Q: The target is endoribonuclease YbeY from Burkholderiales: MTVEVGADENPDFAHDETDGAGDESDDEDAQGRDPELDLAVQYGDEIGDAQRKSLPKRKVIAEWLEPAIFSDTQFTVRFVGADEGRALNHSYRHKDYATNVLTFAYGEEPDGVTVADLVLCCPVVEKEAREQGKTLVAHYAHLLVHGALHAQGYDHERGEEDAAEMEALEIDILAKLGFPNPYR

The starting minibinder is: MREAEKEQLVRHIAGSRRGRFRRLRVLSLTESDLSDGYVRYTYLLEVTDPDRRVLESALYVPER

Here is the predicted structure of the unmutated complex.
């Protein structure tokens, strides 16, 4: 994005509105109540009715994500096909291929709600599940939990000592949901 | 990241937040390699809602 250094505070009429991401690395839950998940599910134009029926339903996705949230969240999960997936990855990384997941972490609202979009490219996820010998459902669960952790600021830069902490948390969450360790 | 790619990222963010902010500008963008094979693009945004404030946002993408 072109960055404007405002020389004057006169607002130009802005056409876009968004919110931003926070820095969250604590494992602590809020005392006194469980975090709330506000979940929306979307389907790109390439996702036809038959495929839509084979994808995890909103209720199932919510069940997977609830043990993975540590503050109130508002997530949108969007399933896309190859063309939209490629266009998105090309737009942000200058790569001419689709990737399995893109996580847009918009940060924490002033009221403490973490907002994010998780975009999953169905044909890539399907190919990966086959190549890795995973069930498709287990692979979606893994990627969604992984993206949810990223959306809340769980990540480790290359070379940081605590890199295994996120992996261990992810394995624990998935095991409680009945899924195998995705790293084996 | 090219300027056109940054602008597209901002438009996507704005669309996802439907009518939340009157104004949004990208102040900075940095790229970090993560230990799990993802790249994190971290960006600072100036937004208006209703007062001006700075937000930190990110995009996570597999490096592959």

A: All the structures and outcomes here are computed predictions about the interface, not measurements.

Q: In the first helix, binder Q8 hydrogen-bonds to target S91. Were the binder to carry Q8S, how would it fare?

A: Likely on par with the starting design, our reference until something beats it. Serine loses the bond but touches target S91 and Y92, so the bond seems dispensable.

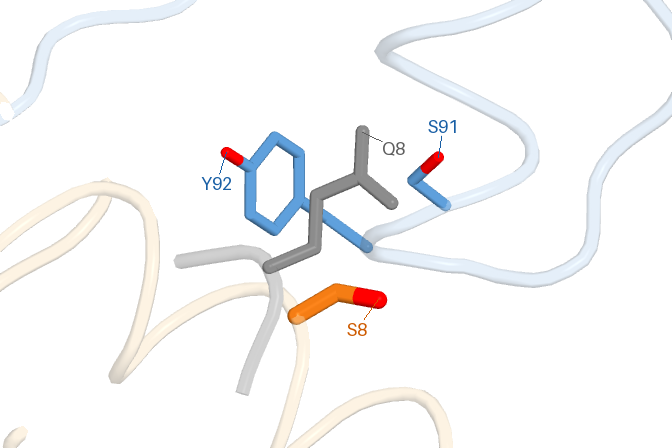
Q8S beside target S91 and Y92, with the old side chain gray, the new one orange and target residues blue. Only one of the repeated predictions is pictured each time, with dashes for its possible hydrogen bonds; the description keeps to bonds found in a majority of the models.

Q: Binder Y41, in the third strand, lies against target R93 and hydrogen-bonds to it. How does Y41D affect recognition?

A: Predicted recognition suffers greatly, and no reliable pose emerges. Aspartate could pair with arginine, but probably lacks the reach and packing surface of tyrosine.

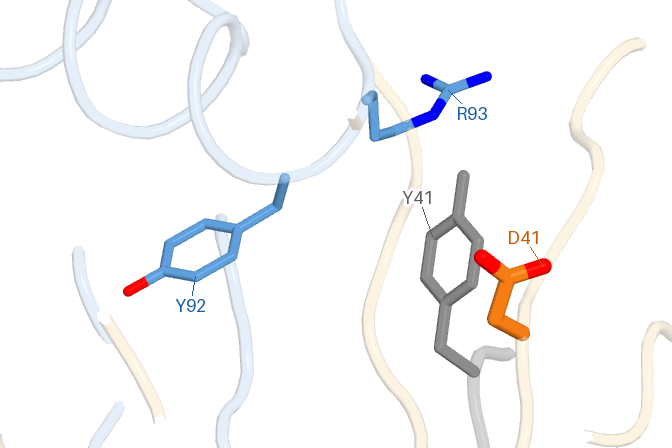
Y41D overlaid on the reference pose, near target Y92 and R93.

Q: Binder S32, in the second strand, touches target E157. After S32Y, how well does it bind?

A: Probably far less well. The binder adopts a different pose, where the tyrosine has no steady partner. The ring may be too bulky for the original fit.

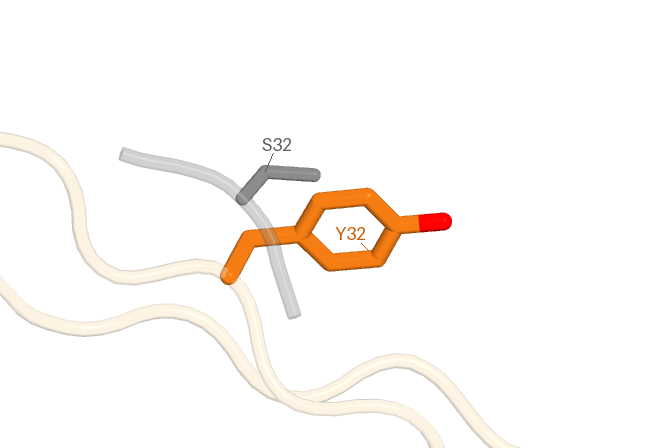
S32Y with the reference overlaid on the new pose, and no target residue close enough to draw.

Q: Back at binder Q8 and its bond to target S91, does Q8K help?

A: No, predicted binding stays about the same. Lysine rests against S91 without bonding to it, again suggesting a tolerant position.

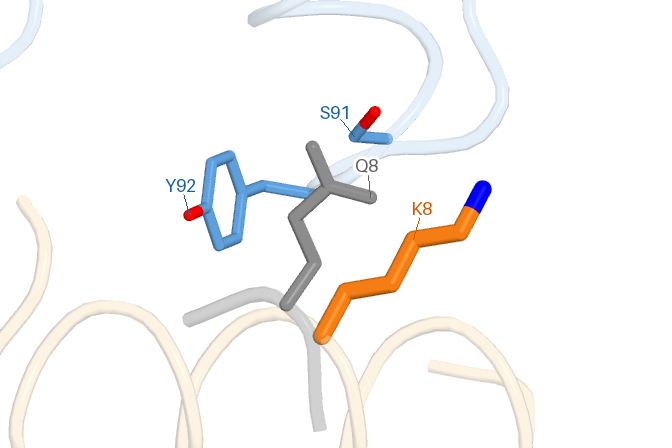
Q8K beside target S91 and Y92.

Q: Binder Y38, in the third strand, nestles against target V101, H146 and H150. Would Y38N hold on more firmly?

A: No, far less firmly, the predictions say, and the binder's placement becomes uncertain. A small, polar asparagine presumably cannot cover the surface that the ring does.

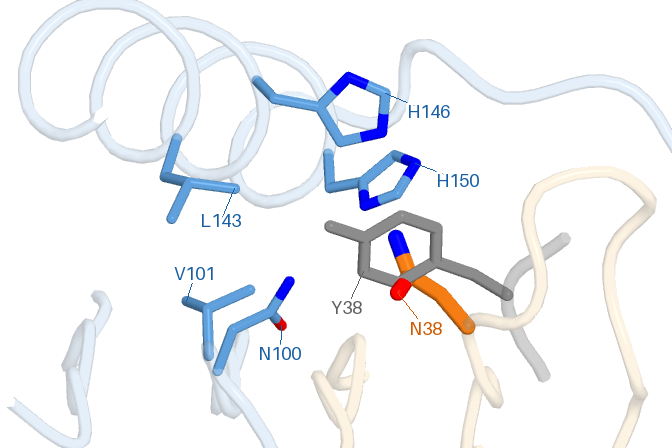
Y38N overlaid on the reference pose, near target V101, H146 and H150.

Q: In the fourth strand, binder Y60 pairs backbones with target T103 and hydrogen-bonds to target D155 and the H150 backbone. How would Y60F fare?

A: Likely far worse than the reference, with no dependable pose. Phenylalanine lacks only the hydroxyl, which points to that group's bonds as an anchor.

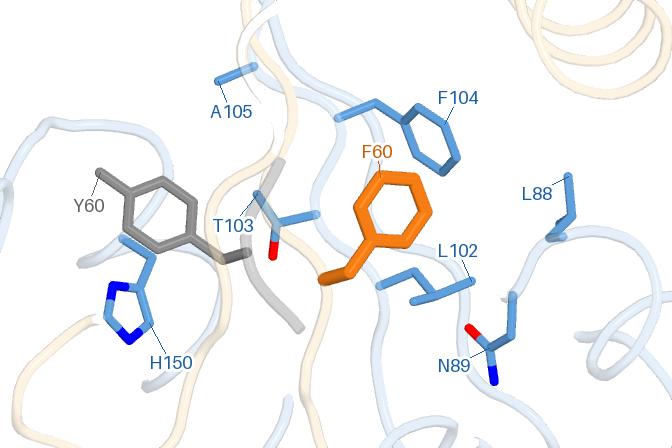
Y60F among target residues including T103, A105 and H150.

Q: Binder V47, in the third strand, has no steady target contact. What does V47S do to recognition?

A: Predicted recognition looks essentially the same. Serine finds no partner either. The pose shifts, and new contacts from binder R11 to target V3 and E4 may offset losses along the helix.

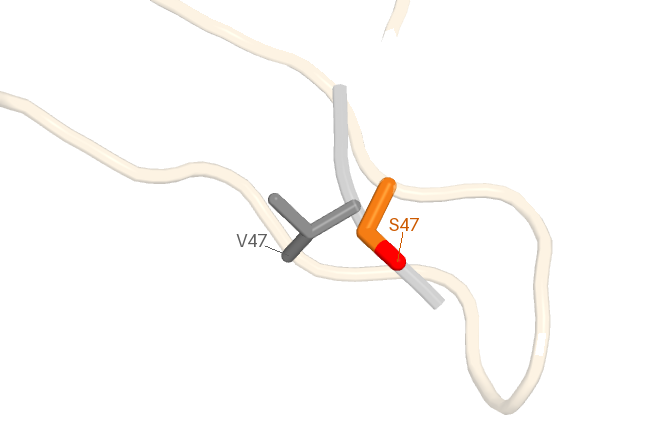
V47S with the reference overlaid on the new pose, and no target residue near enough to show.

Q: Binder E7, in the helix, touches target M1. How is binding after E7R?

A: Probably weaker than before. Arginine makes no lasting contact, and the shifted pose separates binder V10 from target M1 and binder R53 from target P110. Reversing the charge may unsettle the helix's placement.

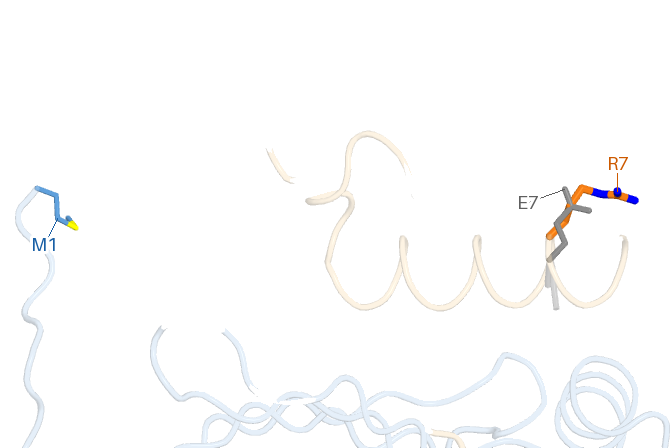
E7R beside target M1.

Q: Binder A14, also helical, has no regular target partner. Does A14V improve binding?

A: No, it is expected to stay about the same. Valine adds no contact, and the pose shifts so that binder E7 and V10 leave target M1. Losing M1 is therefore unlikely to explain the E7R result alone.

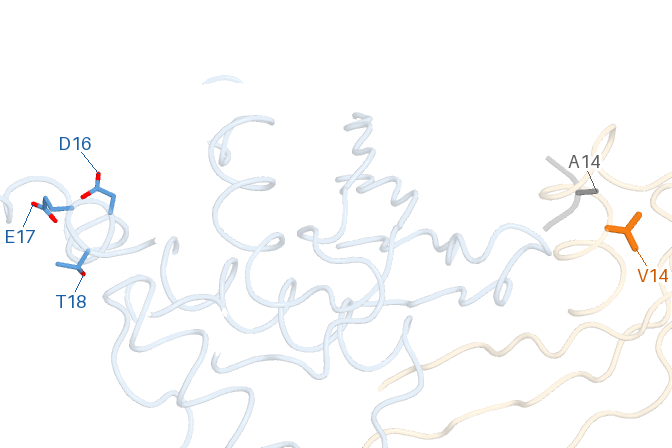
A14V with target D16, E17 and T18.

Q: Binder D36, in a loop, hydrogen-bonds to target H146 and H150. Would D36H give a firmer hold?

A: No, the modelled hold is far weaker. The pose shifts, and the new histidine touches target E167 instead. A compact carboxylate seems much better suited to accepting bonds from the target's histidines.

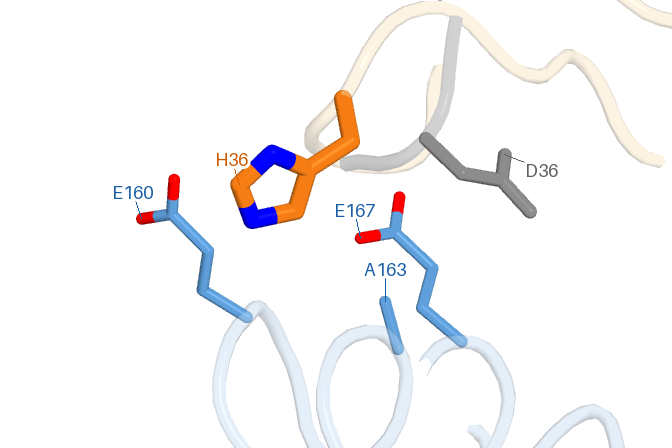
D36H with the reference overlaid on the new pose, near target E160, A163 and E167.

Q: From the helix, binder L9 sits against target Y92 and F104. How would a binder carrying L9R fare?

A: Likely worse than the reference. Arginine only grazes Y92 in a shifted pose, suggesting that this aromatic patch prefers a hydrophobic partner.

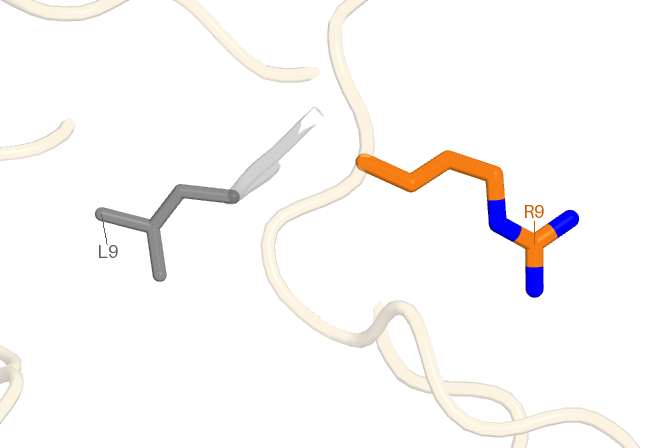
L9R with the reference overlaid on the new pose, and no target residue within drawing range.

Q: Binder R2, near the chain's start, leans on target H94 and hydrogen-bonds to it. How does R2N affect recognition?

A: It looks essentially unchanged in the predictions. Asparagine still bonds to H94, so arginine's length and charge appear unnecessary.

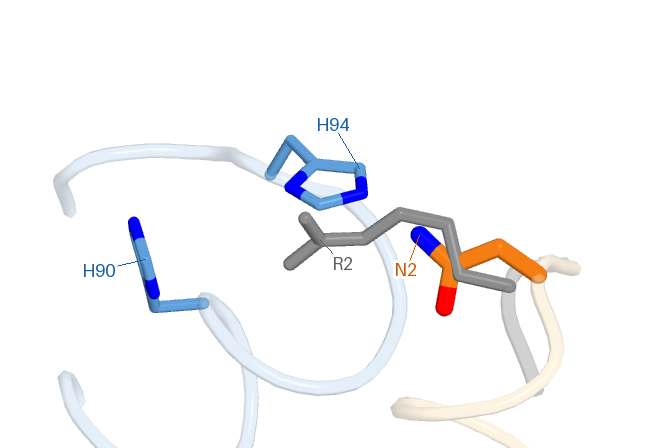
R2N beside target H90 and H94.

Q: Binder D33, in the second strand, meets target R158 through a backbone hydrogen bond and a salt bridge. After D33P, how well does it bind?

A: Probably far better, and this becomes the reference. Proline gives up the salt bridge but keeps the backbone bond. The pose shifts, with binder E31 pairing with target R93 and binder R17 bonding to target Q74. Proline's rigidity may hold the neighbouring loop in a favorable shape.

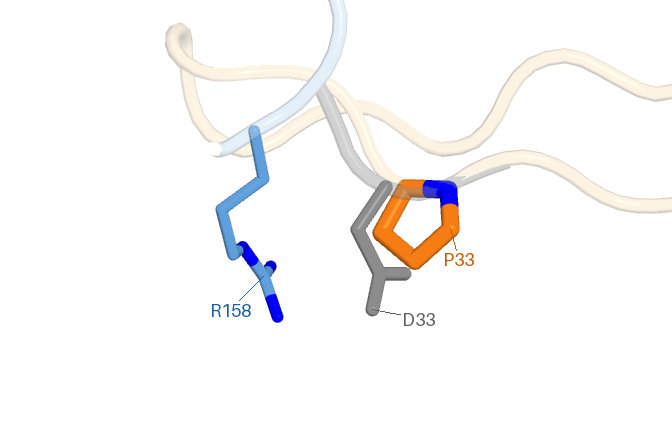
D33P beside target R158.

Q: Binder E46, in the third strand, makes no steady target contact. Does adding E46Q help?

A: No, predicted binding is far worse than with D33P alone. Glutamine has no partner either, but the pose shifts and those new links to target R93 and Q74 disappear. The contacts do not explain why this replacement moves the binder.

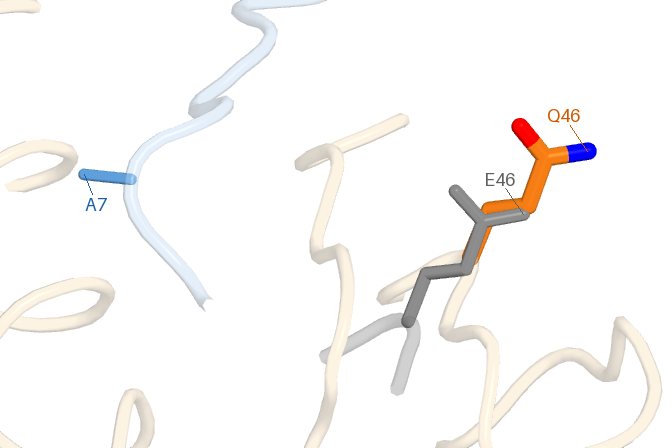
E46Q with target A7.

Q: Binder G19, in the loop after the helix, has no lasting target contact. Would G19Y hold on more firmly?

A: Yes, a firmer hold is predicted, making D33P+G19Y the reference. Tyrosine lies against target Y106 and E109 and hydrogen-bonds to E109, while binder R17 now reaches target D38 and A40. The added surface plausibly outweighs losses such as binder R20's salt bridge to E109.

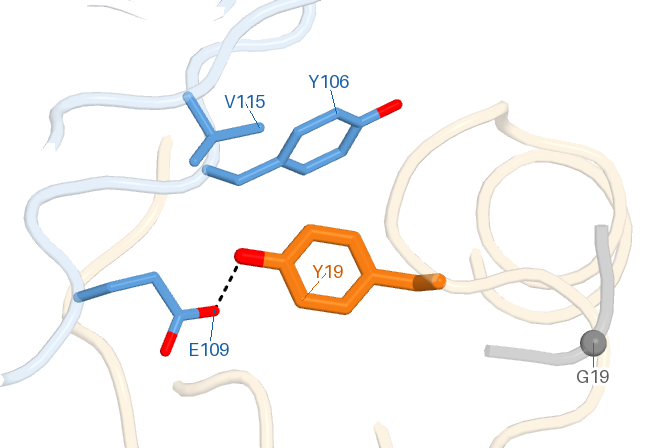
G19Y with the previous reference overlaid on the new pose, near target Y106, E109 and V115.

Q: Binder S57, in the fourth strand, touches target Y106 and hydrogen-bonds to its backbone. How would S57G fare?

A: Likely worse than the reference. Glycine merely brushes target A105, Y106 and G107. It has no hydroxyl to make the bond, and may also loosen the strand.

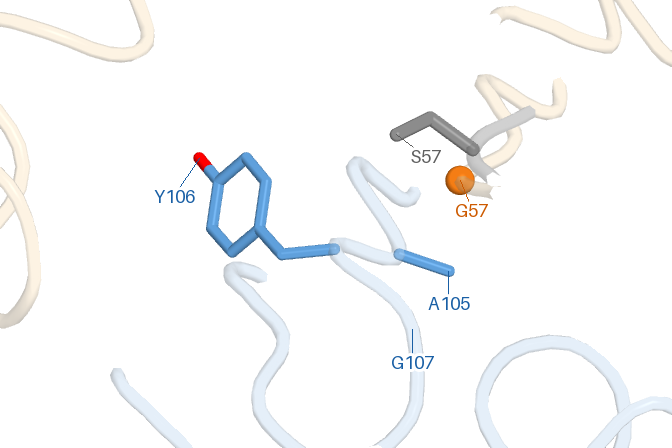
S57G beside target A105, Y106 and G107.

Q: At that same serine, bonded to target Y106, what does S57A do to recognition?

A: Predicted recognition suffers greatly. Alanine still touches Y106 but cannot make the bond, so both replacements implicate the hydroxyl. Binder L9 also loses target F104, and binder E31 loses target R93, though why alanine fares worse than glycine is unclear.

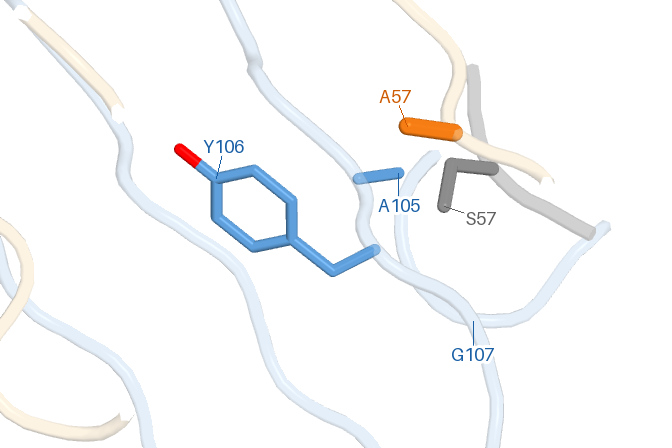
S57A beside target A105, Y106 and G107.

Q: Which design ranks best overall?

A: D33P+G19Y, with a confidently modelled interface and far better predicted binding than the start: MREAEKEQLVRHIAGSRRYRFRRLRVLSLTESPLSDGYVRYTYLLEVTDPDRRVLESALYVPER

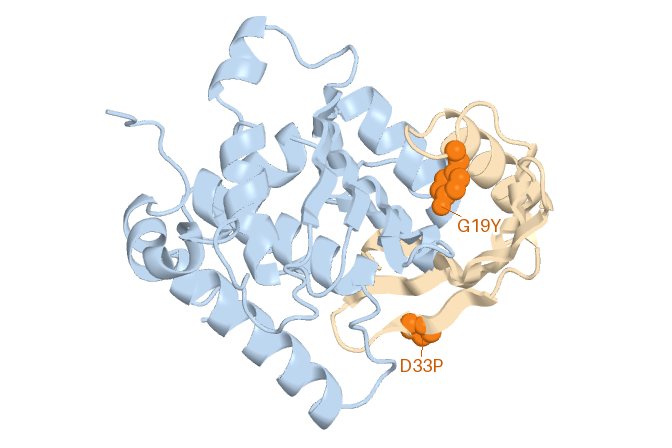
The whole final complex, with the target pale blue, the binder pale orange and side chains that differ from the start as orange spheres.

Q: What does this target want from a binder?

A: The predictions favor a binder strand paired with the backbone of target T103 and A105, with hydroxyls on binder S57 and Y60. Around it, they favor binder D36's carboxylate and Y38's ring at target H146 and H150, binder Y41 against target R93, and hydrophobic binder L9 on target Y92 and F104. Proline at binder position 33 and tyrosine at 19 improve the modelled fit.

Binder positions 2, 8, 14 and 47 tolerate the replacements tried. The predictions argue against stripping the anchoring hydroxyls or rings, putting a bulky ring at binder position 32, or placing arginine at 7 or 9. They also favor keeping binder E46, even though it has no steady contact with the target.